# Reading a minibinder's interface with a DUF2059 protein

The surface this binder covers is built mostly from helices, with hydrophobic side chains interspersed among polar and charged ones. It belongs to a DUF2059 domain-containing protein from Vibrio ichthyoenteri, possibly shown here as a single domain. All structures and binding outcomes below come from computation rather than measurement.

Target sequence: MILLSTMSWLSSAQESELLEKAVKTLQVVEFADTVKFTYGYLCAENDIDSDLAELCGKMDKVPNEVYYTVVAPYFAQYVTSEEMDIVLNFWQSEEGKALNAKLNYAMETGDASALTEEDFLLSENMEPEGLTKFIDTEEIQMQVNRALLKAILAY

Starting binder: MLTDEDVKDLLKEIRDKRSTITLEEFEEIMDKFFELMVDKTYGDEELTEEERKEKVEKFSKLFGLKALIIYAFLKGFDAETKDVLYNN

Predicted starting complex, target first:
């Protein structure tokens, strides 16, 4: 009885710390902005489905923090604390911030002229194995999509 | 946002396929997008075909995470939207 309570309590405390790190990791990879970009493109049709109109009208108004908080429990199932540290350490650095700005400009404009040869060499630490599994696991992505859609529509 | 007509055509193809898009189809579309980015970025340079292919591969690796997130949400959009709208 006591061991189960202690392990459950420690597991809950460790889970809370891990979820906080997951939120920060999702933030630095711009997860919410990328999802909003995707939905925005789907929503830009001239003859949008009326069933989608509420979603499309709300998605940009939902704060990114809501997206991160909703996704974090699913993200943490696949991405370890160590892998999150690798991602955080790079993307929070001055080099990572500068690279991210260049990537975003290139995605928006098609003009990647600000990228240097050093920028191309930095790619190996951006996709740890757990992150790839999170993205590639269809069951988890369906659960994430469902959770986000519910949160957006309830907003 | 991207204003080039070729980019609009690629994004329209992604939008029209939505959850029916395969990973291979999505990767082919992204390669075409990166080819356009190479043309816009390096259009004044005399790149060999090998150099162009190398640049496309470098862009593919560098943008890989964002591309994968886009693909995952295209796959889930239609399937989960109906369920949420009618059972929520």
């Amino acid at each position: 009885m006591i061991l189960l309570s202690t392990m459950s309590w420690l597991s809950s405390a460790q889970e809370s710390e891990l979820l906080e790190k997951a939120v920060k990791t999702l933030q630095v990879v711009e997860f919410a902005d990328t999802v909003k970009f995707t939905y925005g493109y789907l929503c830009a049709e001239n003859d949008i489905d009326s069933d989608l109109a509420e979603l499309c009208g709300k998605m940009d108004k939902v704060p990114n923090e809501v997206y991160y908080t909703v996704v974090a429990p699913y993200f943490a199932q696949y991405v370890t604390s160590e892998e999150m540290d690798i991602v955080l350490n790079f993307w929070q650095s001055e080099e990572g911030k500068a690279l991210n700005a260049k990537l975003n400009y290139a995605m928006e404009t098609g003009d990647a002229s600000a990228l240097t040869e050093e920028d191309f060499l930095l790619s190996e630490n951006m996709e740890p194995e757990g992150l790839t599994k999170f993205i590639d696991t269809e069951e988890i992505q369906m659960q994430v999509n469902r959770a986000l859609l519910k949160a957006i529509l309830a907003y | 946002m991207l204003t080039d007509e070729d980019v609009k055509d690629l994004l329209k193809e992604i939008r029209d396929k939505r959850s029916t898009i395969t990973l291979e189809e999505f990767e082919e579309i992204m390669d075409k997008f990166f080819e356009l980015m190479v043309d816009k970025t390096y259009g004044d340079e005399e790149l060999t075909e090998e150099e162009r292919k190398e640049k496309v591969e470098k862009f593919s690796k560098l943008f890989g995470l964002k591309a994968l997130i886009i693909y995952a949400f295209l796959k889930g959009f239609d399937a989960e939207t109906k369920d949420v709208l009618y059972n929520n």

The binder has 88 residues and three helices, with helix 3 making most of the contacts. Each trial changes the parent sequence, meaning the best design so far. Changed positions always belong to the binder, and target residues are marked as such.

## Helix 1 and the patch around target M107

Problem: Trial 1 changes M to R at position 1, L to H at 2, R to Y at 15 and F to I at 63. How does the design fare?

Solution: It is a poorer predicted binder and is set aside. In helix 1, Y15 reaches target L42 and L52 but gives up arginine's salt bridge to target E45. In helix 3, the smaller I63 keeps target M107 but loses L103. Either loss could matter, whereas R1 and H2 make no lasting contact.

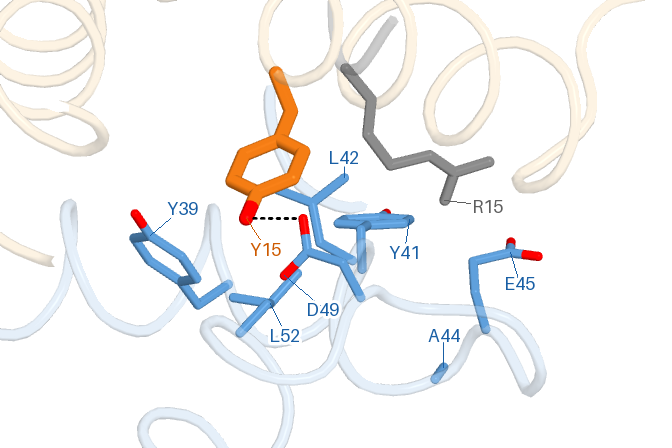
R to Y at position 15 near target Y41, L42, E45 and L52, with the old side chain gray, the new one orange and target residues blue. Dashes in these pictures mark polar contacts in a single prediction; the text counts only contacts that most of the models share.

Problem: What follows in trial 2 from L to K at position 2 and F to Y at 63?

Solution: Predicted affinity rises, and this becomes the parent sequence. Y63 keeps the ring against target L103 and M107 and adds a hydrogen bond to the L103 backbone. K2 has no persistent partner, so the new hydroxyl is the likelier cause, though it is not tested alone.

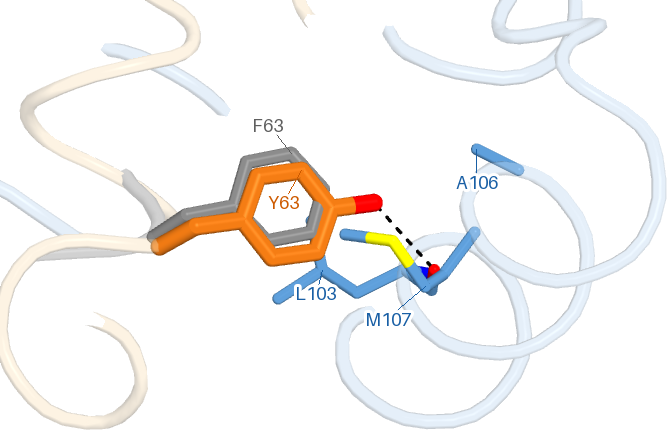
F to Y at position 63 beside target L103, A106 and M107.

## Around target Y39, Y41 and L42

Problem: Trial 3 changes F to W at position 77, in helix 3. What does a larger ring do here?

Solution: The change is predicted to be advantageous and is carried forward. Both rings touch target Y39 and L42, but tryptophan trades target L52 and L55 for C43, C56 and M59. Its broader face probably fills this hydrophobic pocket more fully.

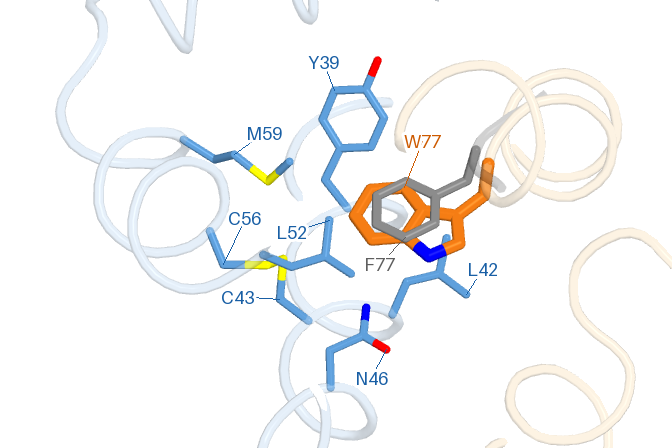
F to W at position 77 among target Y39, L42, C43, C56 and M59.

Problem: Does R to K at position 15 make a difference in trial 4?

Solution: The change is predicted to be tolerated, with no gain, so R15 stays. Lysine still lies against target Y41 and E45 but forms no salt bridge, suggesting that the bridge itself contributes little.

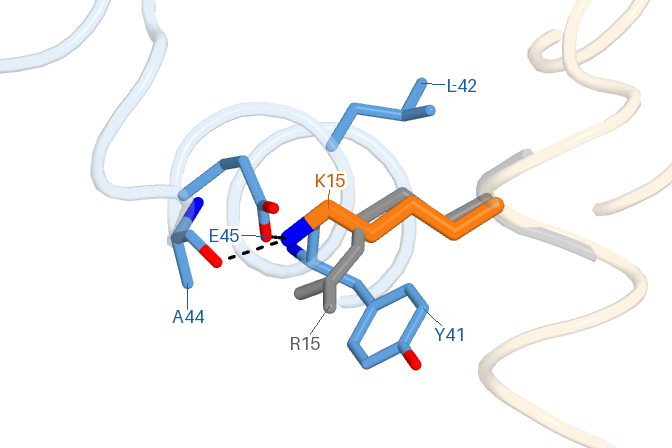
R to K at position 15 beside target Y41 and E45.

Problem: Trial 5 combines M to Y at position 37, G to L at 64, L to F at 65 and W to F at 77. What happens?

Solution: The design comes out behind in the prediction and is dropped. F77 withdraws from target C43, C56 and M59, undoing trial 3, which may explain the decline. In helix 2, Y37 hydrogen-bonds to the target's A106 backbone but leaves A112. L64 meets target E127, while F65 loses a backbone hydrogen bond to it.

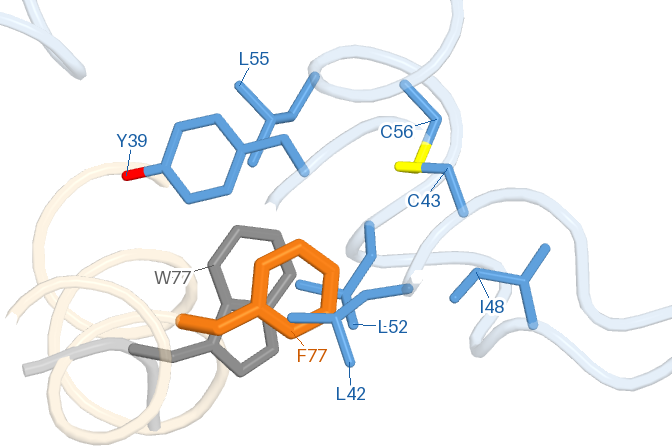
W to F at position 77 near target Y39, L42, L52 and L55.

Problem: How does trial 6 fare with L to V at position 68, F to I at 73, W to M at 77 and V to W at 84?

Solution: Predicted affinity falls sharply, and the parent sequence stands. I73 loses target F31, N145 and L148, and M77 loses target L42, C43, C56 and M59. Removing both rings probably leaves hydrophobic surface poorly covered. W84 also exchanges target L149, K150 and L153 for R146, while V68 keeps target I135.

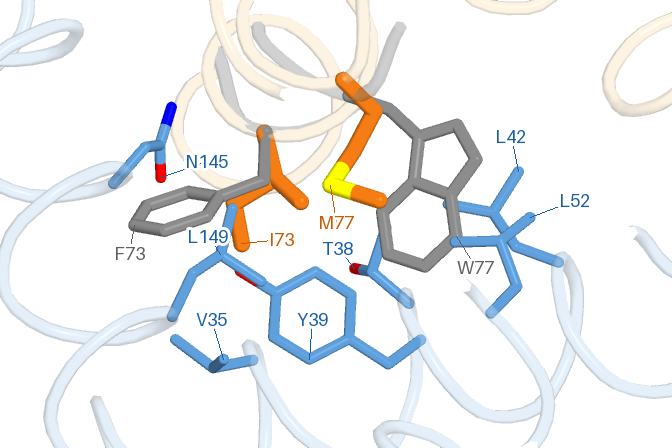
F to I at position 73 and W to M at 77 near target V35, T38, Y39 and L42.

## The middle of helix 3

Problem: Trial 7 changes I to N at position 70 and L to M at 74. What is the effect?

Solution: This is a much poorer predicted binder and is not kept. N70 hydrogen-bonds to target T38 but gives up isoleucine's contact with target T34 and F37. M74 only grazes target T38 and loses L42. The polar bond apparently cannot make up for the lost close packing.

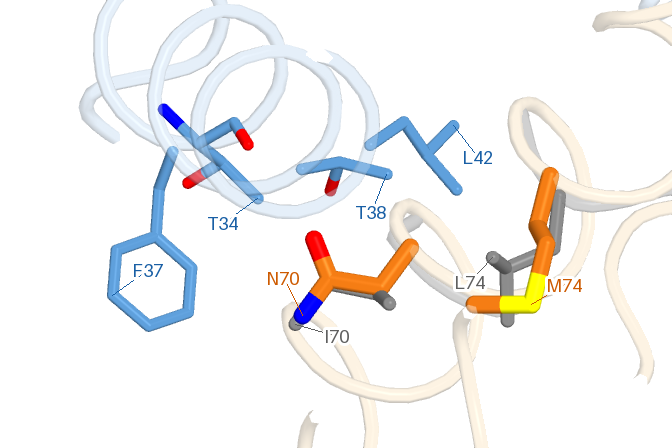
I to N at position 70 and L to M at 74 facing target T34, F37, T38 and L42.

Problem: What comes of K to R at position 58 with F to N at 73 in trial 8?

Solution: The pair is predicted to be damaging and is discarded. R58 preserves the salt bridge to target E117 and the contact with target F120. The small, polar N73 retains target T38 and Y39 but lets go of F31, V35, N145 and L148, making it the stronger suspect.

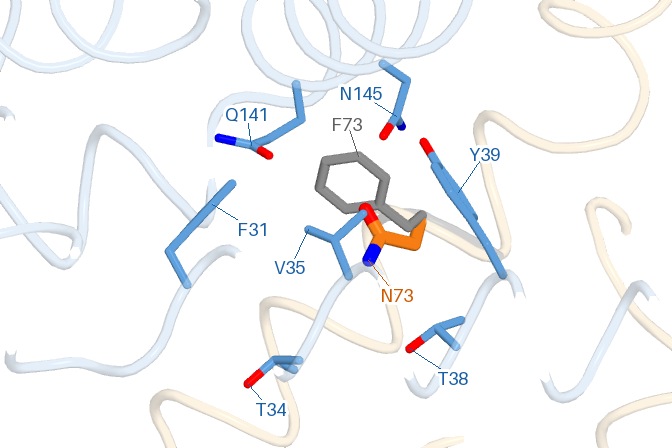
F to N at position 73 near target F31, V35, T38, Y39 and N145.

Problem: Trial 9 changes R to S at position 15, L to I at 65, I to V at 70 and L to F at 85. Where does that leave the design?

Solution: It comes out far behind in the prediction and is dropped. S15 loses target E45, I65 loses target V29 and I135, and V70 merely brushes target T34 and T38. F85 adds target L153, but thinner packing at several sites plausibly outweighs this.

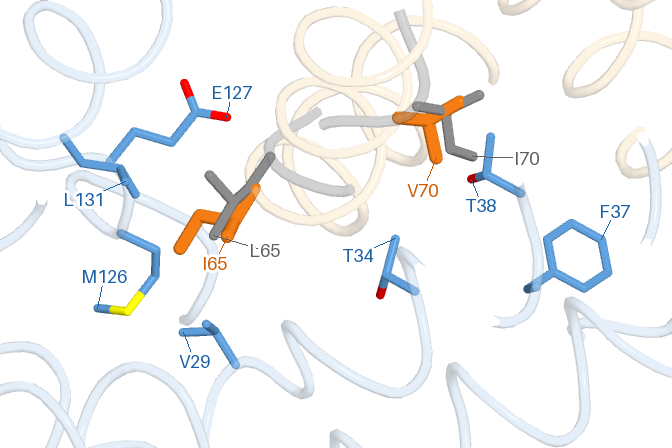
L to I at position 65 and I to V at 70 near target V29, T34, F37 and L131.

Problem: What does trial 10 yield from G to K at position 64 and F to N at 73?

Solution: Predicted affinity falls, so the parent sequence remains. K64 scarcely reaches target E127, much like glycine. N73 again holds only target T38 and Y39, and the resemblance to trial 8 points toward the missing ring.

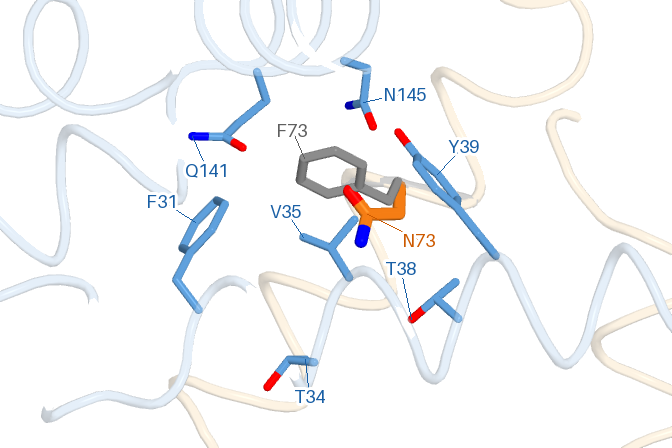
F to N at position 73 beside target F31, V35, T38 and Y39.

## The N-terminus and the flanking contacts

Problem: Trial 11 changes K to Y at position 2, K to R at 58, F to L at 59 and E to A at 80. What results?

Solution: The design is a better predicted binder and becomes the parent sequence. Y2 settles against target T109 and G110, its backbone hydrogen-bonding to those of target M107 and E108, while binder M1 gains target F37 and M107. R58 keeps lysine's partners. L59 loses target A112 and L115, and A80 loses target M142 and the salt bridge to R146. The anchored N-terminus may outweigh these losses, but no change is isolated.

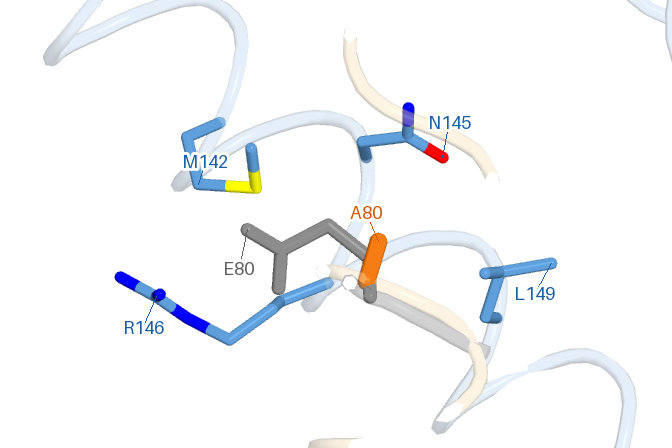
E to A at position 80 near target M142, N145 and R146.

Problem: How does trial 12 turn out, with K to A at position 55, R to K at 58, F to N at 73 and G to N at 76?

Solution: It comes out about level in the prediction and is not adopted. Position 55 has no stable contact either way, and K58 keeps target E117 and F120. N73 again shrinks to target T38 and Y39, but N76 hydrogen-bonds to the target's Q141 backbone and touches its M142 and N145. This may compensate, or the newer parent sequence may depend less on the ring.

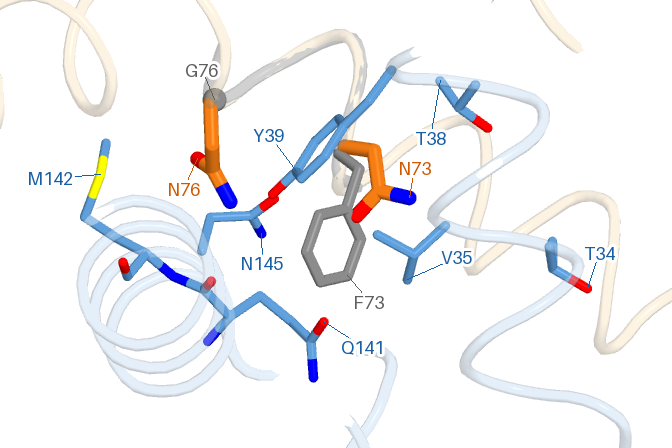
F to N at position 73 and G to N at 76 near target T38, Y39, Q141 and N145.

Problem: Trial 13 changes R to E at position 18, T to L at 41, A to Y at 79 and A to G at 80. What is the outcome?

Solution: The set is predicted to be severely damaging and is rejected. The binder shifts, and its N-terminus loses contacts with target F37 and M107. L41, lacking threonine's hydroxyl, loses hydrogen bonds to the target's G110 and A112 backbone. E18 leaves target L42, and G80 leaves target N145 and R146, although Y79 gains a hydrogen bond to target E138. With everything moving together, the cause stays uncertain.

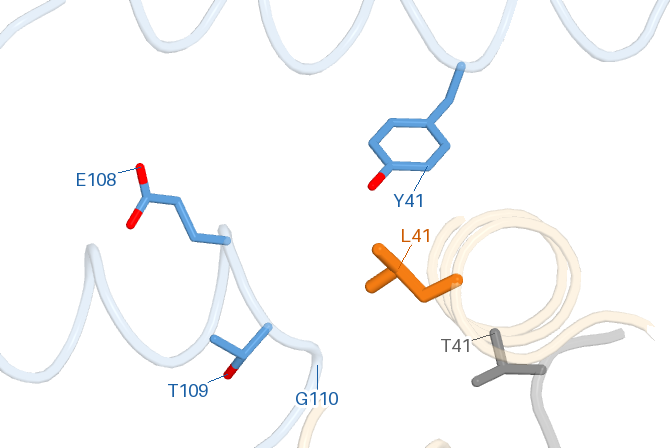
T to L at position 41, with the old binder laid onto the new pose, near target E108, T109 and G110.

Problem: What does reversing a charge do in trial 14, with K to E at position 8?

Solution: Predicted affinity is essentially unchanged, and K8 stays. Either side chain only skims target Y41 from helix 1, so its charge probably matters little.

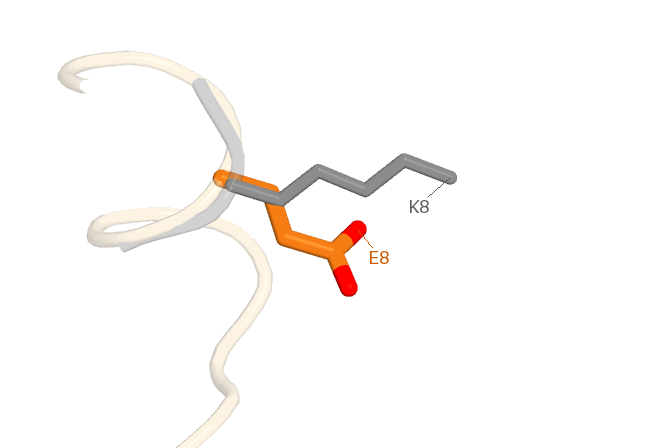
K to E at position 8, with no target residue near enough to be drawn.

## Between target T38 and N145

Problem: Trial 15 changes R to A at position 18, A to Y at 72, F to A at 73 and N to K at 88. How does it compare?

Solution: It is a poorer predicted binder and is set aside. A73 keeps only target T38 and Y39. Y72 spreads over target F31, F134, I135, Q141 and V144, yet this neighboring ring does not rescue the design. A18 loosens from target L42, K88 finds no partner, and binder Y2 loses its backbone hydrogen bonds, so the cost may be shared.

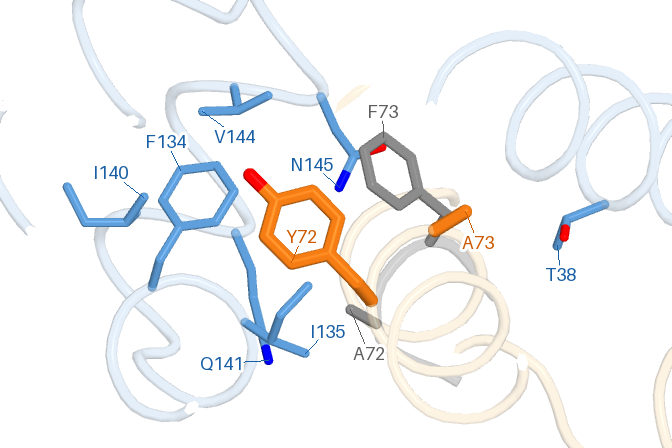
F to A at position 73 and A to Y at 72 near target T38, F134, I135 and V144.

Problem: What does F to Y at position 73 do by itself in trial 16?

Solution: Tyrosine is predicted to be tolerated but no better, so F73 remains. The ring keeps most of its neighbors, losing target L148 and gaining a hydrogen bond to target Q141. The site seems to accept either ring.

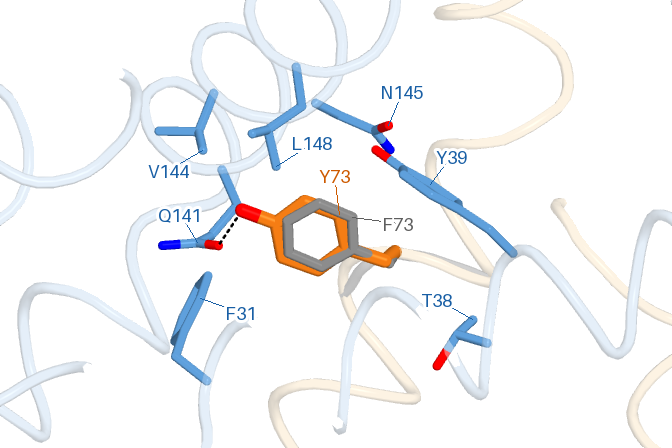
F to Y at position 73 among target F31, Y39, Q141 and L148.

Problem: Trial 17 changes R to K at position 58, Y to F at 63, F to S at 73 and G to L at 76. What follows?

Solution: The design comes out behind in the prediction and is not kept. S73 touches only target T38, and F63 loses the hydrogen bond to the target's L103 backbone. K58 keeps its partners. L76 adds target E138, Q141 and M142, apparently too little to offset the losses.

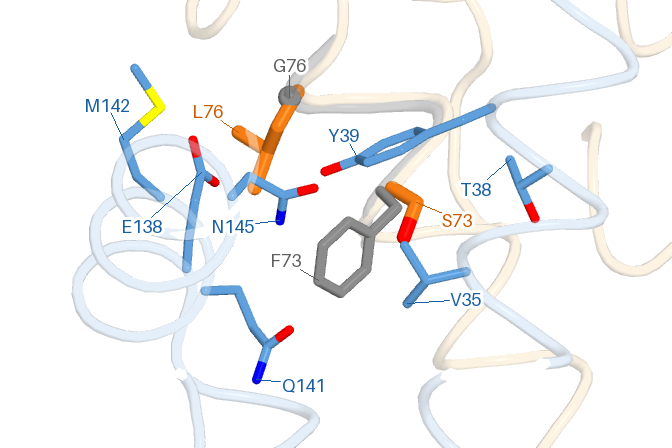
F to S at position 73 and G to L at 76 near target T38, Y39, Q141 and M142.

## What this target wants

The best design comes from trial 11 and carries Y2, R58, L59, Y63, W77 and A80. It is a far better predicted binder than the start, with a confidently modelled interface.

Final binder: MYTDEDVKDLLKEIRDKRSTITLEEFEEIMDKFFELMVDKTYGDEELTEEERKEKVERLSKLYGLKALIIYAFLKGWDAATKDVLYNN

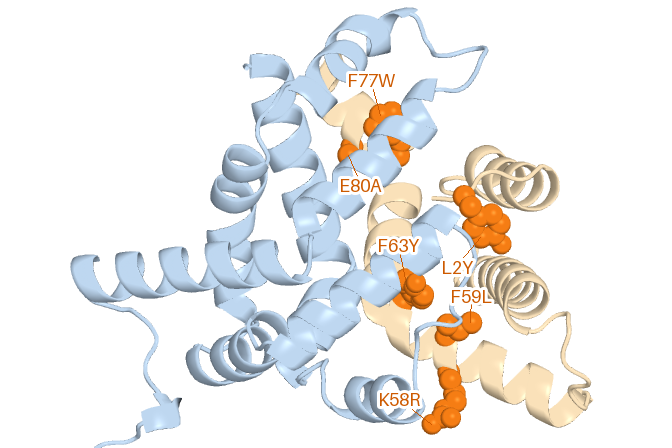
The whole final complex, with the target pale blue, the binder pale orange and side chains that differ from the start as orange spheres.

The predictions favor a well-filled hydrophobic face on helix 3. Tryptophan at 77, reaching target C43, C56 and M59, is the only gain shown by a single change. Position 73 suits phenylalanine or tyrosine between target Y39 and N145. Combined changes also support keeping L65, I70 and L74.

Near target L103 to A112, the predictions favor hydrogen bonds to the backbone, made by binder Y63, T41 and the main chain of Y2, though none is tested alone. Lysine or arginine at 58 pairs with target E117, either suits position 15, and position 8 accepts either charge.

The predictions argue against shrinking W77, putting short or polar side chains at 70, and changing T41 and its companions as in trial 13. Removing the ring at 73 is also best avoided, since every such design falls behind except the one that adds N76.